The binder covered a surface made of short stretches of helix, part of a strand and an adjoining loop, with hydrophobic side chains lying among arginines and small polar residues. This surface belonged to a helix-turn-helix transcriptional regulator from Actinomycetes, and the sequence used may represent just one domain of the protein.

Target sequence: MEGKRSSCPINRGVEFLGDRWSLLILRDMAFVGSHGFRELLASSQEGISPSTLSARLKSLEWSGLVSKIGAPRGHQGSYTLTEEGIQLVPLLFELAHIGSMLDPTTRSTEPRFQGWYGDAEKIAAYMDELREREGLTPSTNAAVESPQEPPPTSRMERQGSRDLDRAREK

The starting design was a 78-residue minibinder with two helices: HEEEEELAYLRDELEFFEELYRENQEQRKKNAENAAGGNGDHAEKQRELAEMAEFLEEMIEELRSLIAELEAELAAAA

A model of the two together, with the target as the first chain:
């Protein structure tokens, strides 16, 4: 990912998420529940290649939207959504709405996109369910800090908050 | 029996990643041959393929280590 082209927050969002794959990977983690590399590759409705998937997972990890966790025996190489990644779930509902508005021939295998669009309570409850599945603290109305900068292009560097925004609670 | 099922799962996972590694190495070789014409598109693709190779090498090493550990446990239990 190139450096910041402008300070506009929309531009920054596009620089983090504006490729053809990153939001789809997040969709599959959040709604299909895919968490392993092989699972993500197999569940991709759009046919992501292995090299693209590995590169995008690395980028999402560097951005703080996913985390690679140590696998228990039998579950090698799992990825989890971070708190920042879960905060993107409402965006996925908006994206699904826009896609179906612009192309009425779209059909989703995920009925929640249509059924829950605009229902903030159901979406928020699902985000709490995701937090529980990923081993994160349930939402508390606390100000959860987002990453402030993307990682450097030549070197992984995490800019995590020191509070609850990236912590895994046990 | 549960440990034998886990070993079978890990071996299947290892085969999956080993196949991807062979395909990745073939793609790296083909891309290097096509880059004889020399432009930035091949250089970017070569970088992406090299990063994929590093990812696959890490996954394969981790799987081999887990398999060896479980094989040792099963041998000790026999």

Nothing here was measured in an experiment; all structures and effects on binding were computed predictions.

At the start, D12 and E13 on the binder's first helix formed salt bridges with target R38, while binder F16, F17 and L20 lay against target R38, F37 and P50, respectively. The second helix ran from target F37 and P50 to the loop carrying R73 and Q76. Each mutant was made from the best design so far, the incumbent, and compared with it.

The first mutant combined F17Y, M52F and L66Q, and its predicted effect was positive. On the first helix, Y17 kept the phenylalanine's contact with target F37. On the second, F52 touched target F37, P50 and S51 as the methionine had, and also reached S54. Binder L66 had only grazed target Q76, whereas Q66 made a hydrogen bond to the backbone of target G74. A broad ring plausibly suited the helical patch, and an amide the exposed loop backbone, but no single edit could be credited. This mutant became the incumbent.

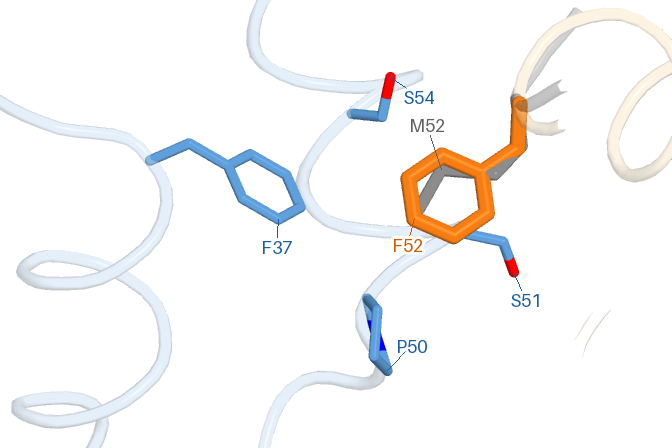
M52F beside target F37, P50, S51 and S54, with the old side chain in gray, the new one in orange and target residues in blue. Dashes in these pictures mark polar contacts in a single prediction; some don't hold up in repeat predictions, and the text doesn't count them.

With E13A, E48L and F55H together, predicted affinity fell sharply. In the incumbent, binder E13 paired with target R38, binder E48 hydrogen-bonded to target S51 and lay against A55, and binder F55 rested on target F37. The mutant could not be placed on the target with confidence, so its contacts were unknown. Losing a salt bridge, losing a hydrogen bond or putting a more polar ring beside F37 could each have contributed. All three edits were discarded.

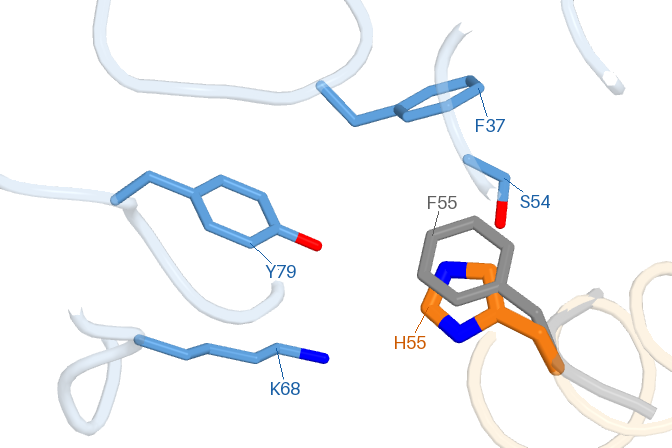
F55H near target F37, S54, K68 and Y79, with the mutant laid onto the incumbent's pose.

E51D, on the second helix, was predicted to be harmless. Both the glutamate and the shorter aspartate only brushed target K58, so the edit preserved the charge at a marginal contact. The incumbent stayed.

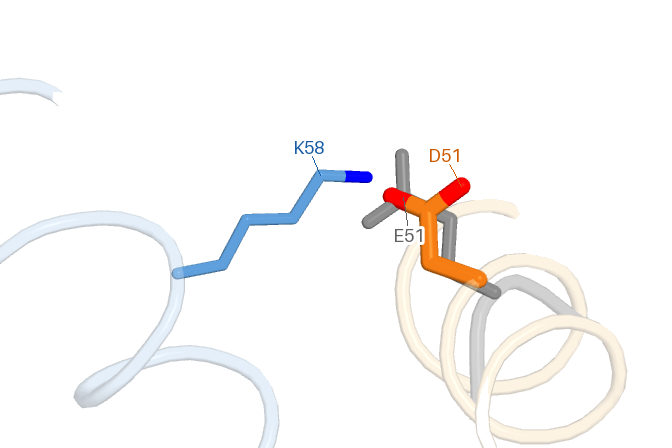
E51D next to target K58.

The combination of E6K, D12S and E62A left predicted affinity about level. Binder positions 6 and 62 lost faint contacts with target R73 and Q76, respectively, and S12 merely skimmed target R38 where the aspartate had formed a salt bridge. Meanwhile, binder E48 gained hydrogen bonds to target T52. Either these compensated, or the D12 bridge was dispensable while E13 remained. The edits were not kept.

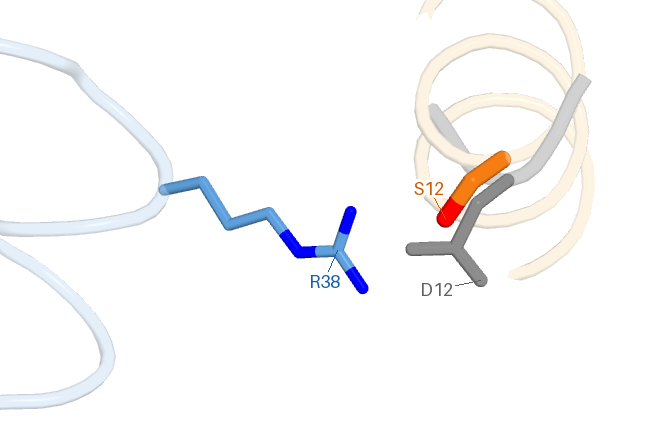
D12S next to target R38.

For F52N, the predicted effect was negative. The phenylalanine had spread across target F37, P50, S51 and S54, but the asparagine engaged only S51, hydrogen-bonding to its side chain and backbone. The binder shifted: its F55 and L56 came against target P50, and its L20 lost that contact. New hydrogen bonds apparently could not replace a large nonpolar surface here, perhaps because polar groups must give up bonds to water to form them. F52 was retained.

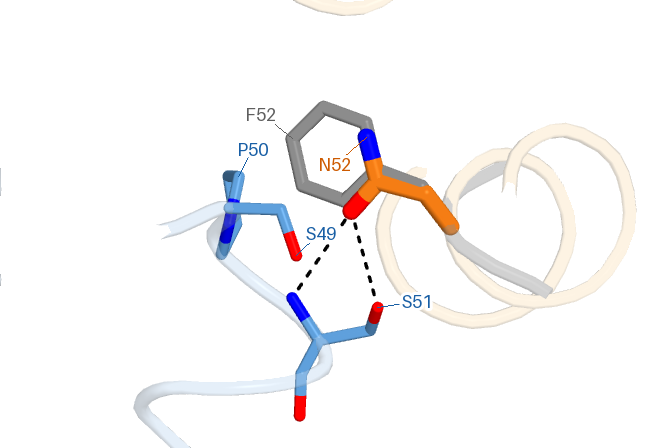
F52N near target S49, P50 and S51, with the old binder laid onto the new pose.

Y9W, on the first helix, had a neutral predicted effect. The tyrosine had lain against target G74 and H75, while the bulkier tryptophan hardly reached G74. A new hydrogen bond from binder E6 to the backbone of target G74 may have offset the lost packing. The incumbent kept its tyrosine.

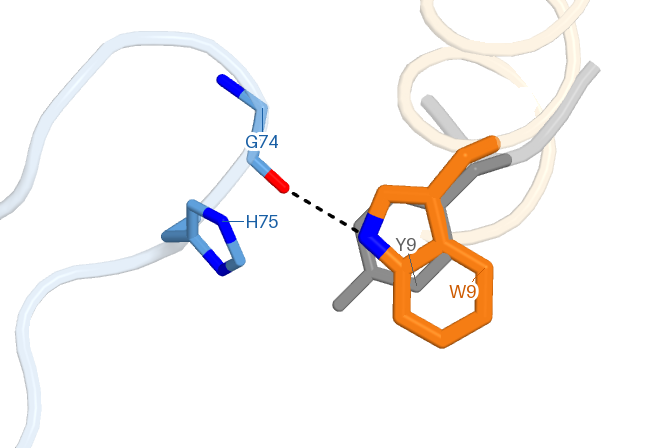
Y9W beside target G74 and H75.

With E69L, toward the end of the second helix, predicted affinity rose. The glutamate had made no lasting contact, whereas the leucine settled against target R73. Arginine has a hydrocarbon stem and a flat tip, both of which can accept a nonpolar neighbour. Binder E62 also gained hydrogen bonds to target Q76 and the A71 backbone, although binder Y9 lost touch with target H75, and binder F52 with target F37. A better fit along the loop was a plausible explanation, and L69 was carried forward.

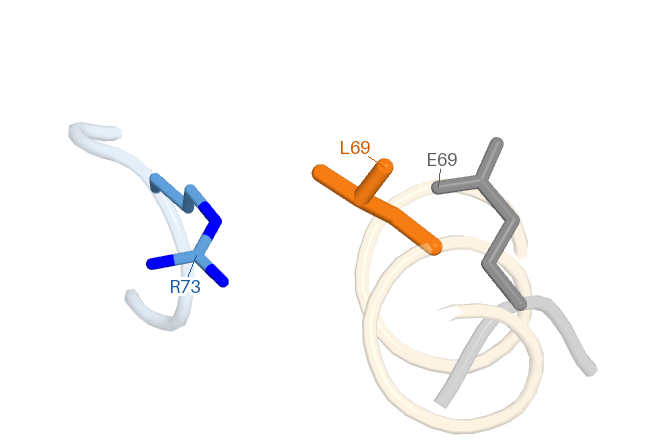
E69L next to target R73.

E73D, one helical turn farther along the binder, was predicted to be helpful. Both acids formed a salt bridge with target R73, so that pairing alone did not explain the gain. The shorter side chain may have changed how the binder sat against the loop. Binder E6 now met target H75, and binder E13 touched and hydrogen-bonded to target Q76. In exchange, binder L10 and M59 lost contact with target G74 and Q76, respectively, and binder E62 lost its bond to the A71 backbone. This mutant became the incumbent.

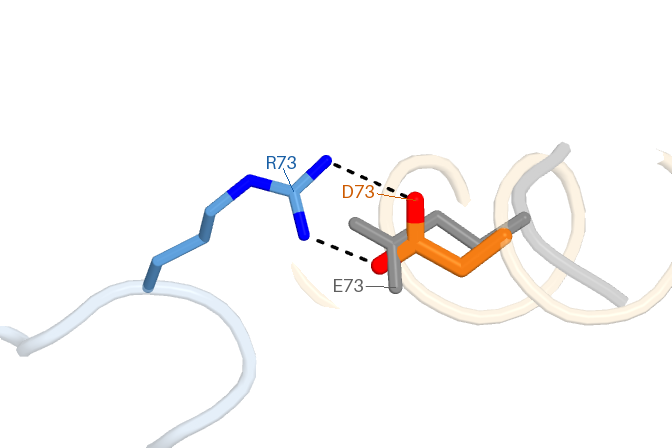
Binder edit E73D next to target R73.

Q27G made no appreciable difference to predicted affinity. Neither residue at this first-helix position held a contact with the target. Glycine tends to destabilize helices, but no cost showed here. The edit was not adopted.

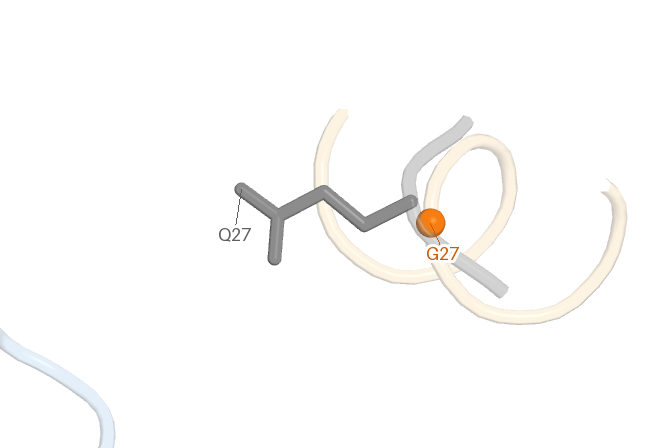
Q27G, with no target residue close enough to be drawn.

The predicted effect of E13Q was neutral. The glutamate had made a salt bridge with target R38 and had both touched and hydrogen-bonded to target Q76. The glutamine hydrogen-bonded to both partners, suggesting that an amide could stand in for the charge, at least with binder D12 nearby. The incumbent was unchanged.

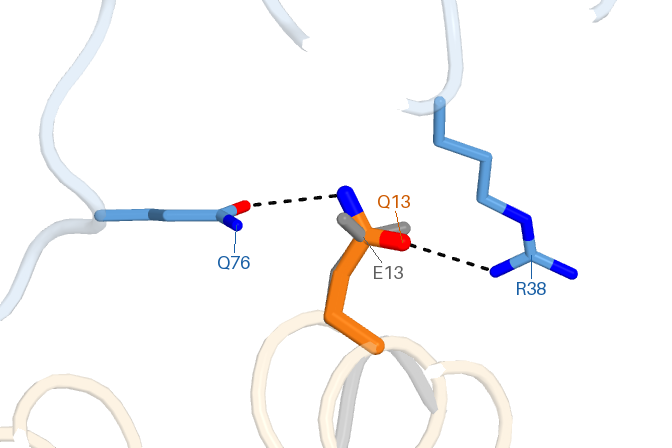
E13Q with target R38 and Q76.

E48Q, on the second helix, was predicted to be harmless. Although binder E48 had reached target S51 in an earlier design, it had no stable partner in this incumbent, and the glutamine found none either. The edit was set aside.

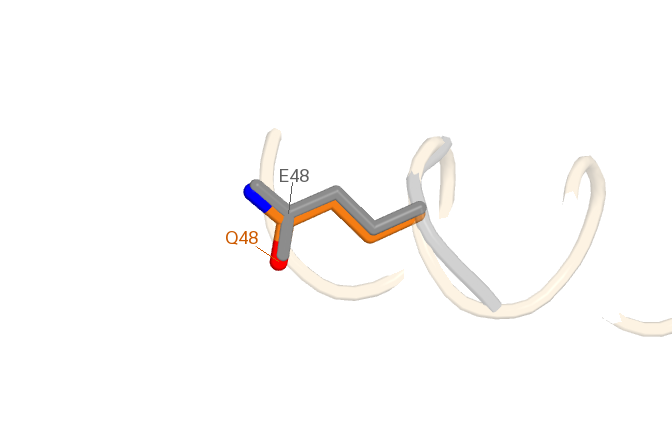
E48Q, with no target residue near enough to show.

After E2T, predicted affinity held steady. This position lay at the beginning of the first helix, where neither side chain engaged the target, so there was probably little to gain or lose. E2 remained.

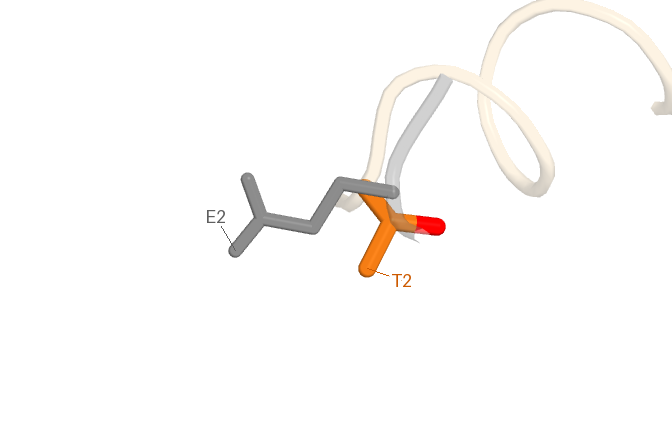
E2T, with no target residue within drawing range.

Combining E13Q, Q27G and S65E had essentially no predicted effect. Binder Q13 again replaced the salt bridge with hydrogen bonding to target R38 and kept a bond to Q76, while positions 27 and 65 had no consistent contact before or after. Binder L69 regained packing against target R73, which had loosened in the incumbent, but this brought no clear advantage. The incumbent stood.

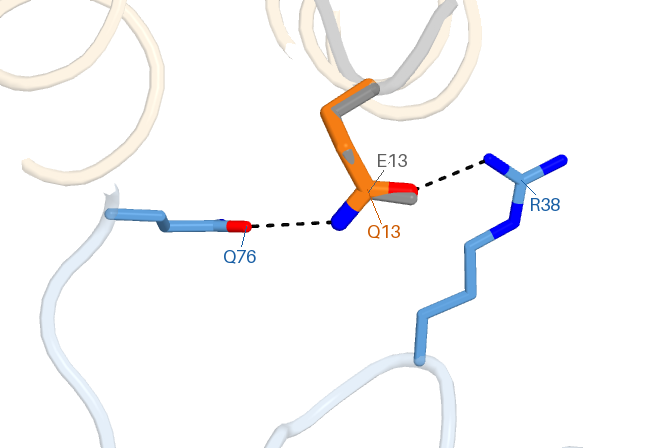
E13Q in the triple mutant, with target R38 and Q76.

Together, E6S, E13Q and Y17F were predicted to be harmless. Binder position 6 traded its contact with target H75 for a light touch on G74, and binder Q66 lost its packing against G74. Q13 once more hydrogen-bonded to target R38 and Q76. Binder F17 met target F37 as the tyrosine had, hinting that the ring mattered more than the hydroxyl. None of these edits was carried forward.

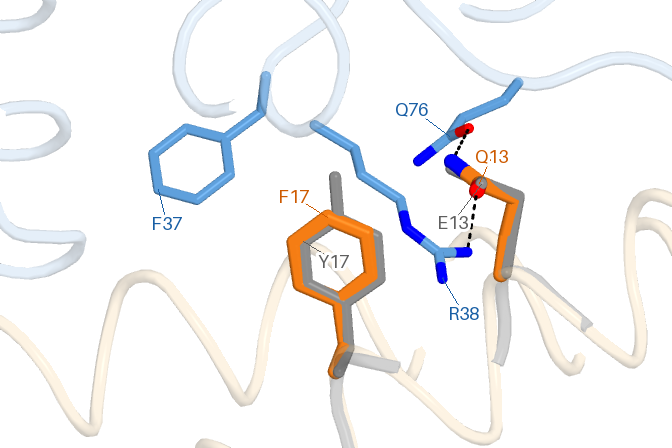
E13Q and Y17F with target F37, R38 and Q76.

L69A was predicted to be harmful. In the incumbent the leucine made only glancing contact with target R73 and G74, and the alanine lost even that. Binder E6 also let go of target H75, and binder E13 of target Q76, though binder L10 gained contact with target G74 and binder Q66 bonded to the H75 backbone. Since leucine had outperformed both glutamate and alanine, its nonpolar bulk may have helped to seat the loop despite little direct contact. L69 stayed.

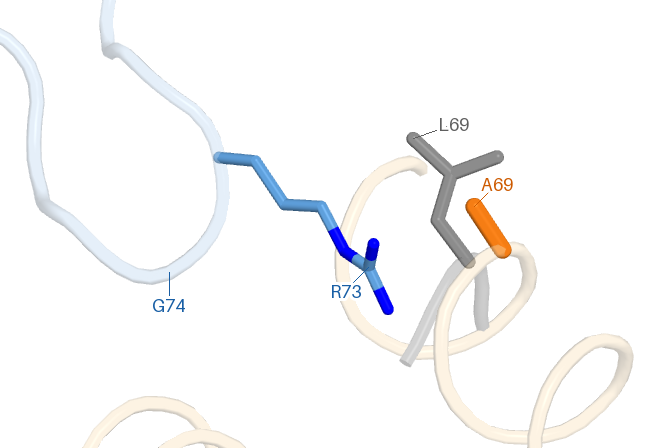
L69A beside target R73 and G74.

The best design overall therefore carried F17Y, M52F, L66Q, E69L and E73D, and its predicted binding was far better than that of the starting design.

Final sequence: HEEEEELAYLRDELEFYEELYRENQEQRKKNAENAAGGNGDHAEKQRELAEFAEFLEEMIEELRSQIALLEADLAAAA

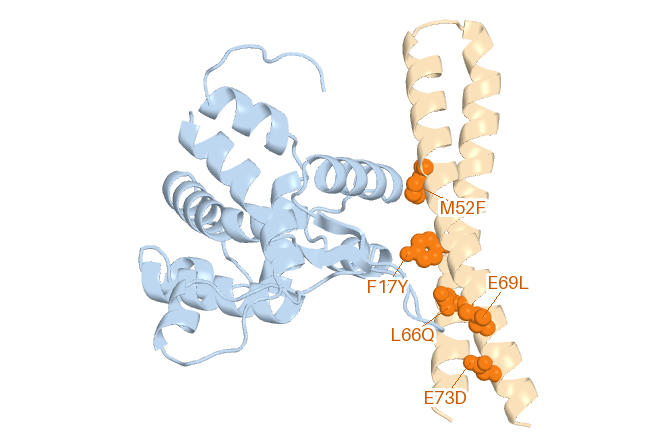
The whole final complex, with the target in pale blue, the binder in pale orange and side chains that differ from the start as orange spheres.

The final interface was modelled with confidence, and the predictions favored a binder that served three parts of the target. The helical patch of target F37, P50, S51 and S54 took large nonpolar side chains: aromatic rings at binder positions 16, 17, 52 and 55, with leucine at 20. Position 52 had the most direct evidence, and either phenylalanine or tyrosine appeared acceptable at 17. Target R38 took acidic or hydrogen-bonding partners at binder positions 12 and 13, where either charge could be given up in some mutants, though both were never removed together.

Along the target loop from A71 to G77, the predictions favored leucine at binder position 69 and aspartate over glutamate at 73, opposite target R73. Binder Q66 and E62 bonded to the loop backbone, although neither was tested alone. The changes to avoid were a small polar residue at 52, alanine or glutamate at 69, and the combination of E13A, E48L and F55H. Edits at peripheral binder positions such as 2, 27, 51 and 65 offered no predicted gain.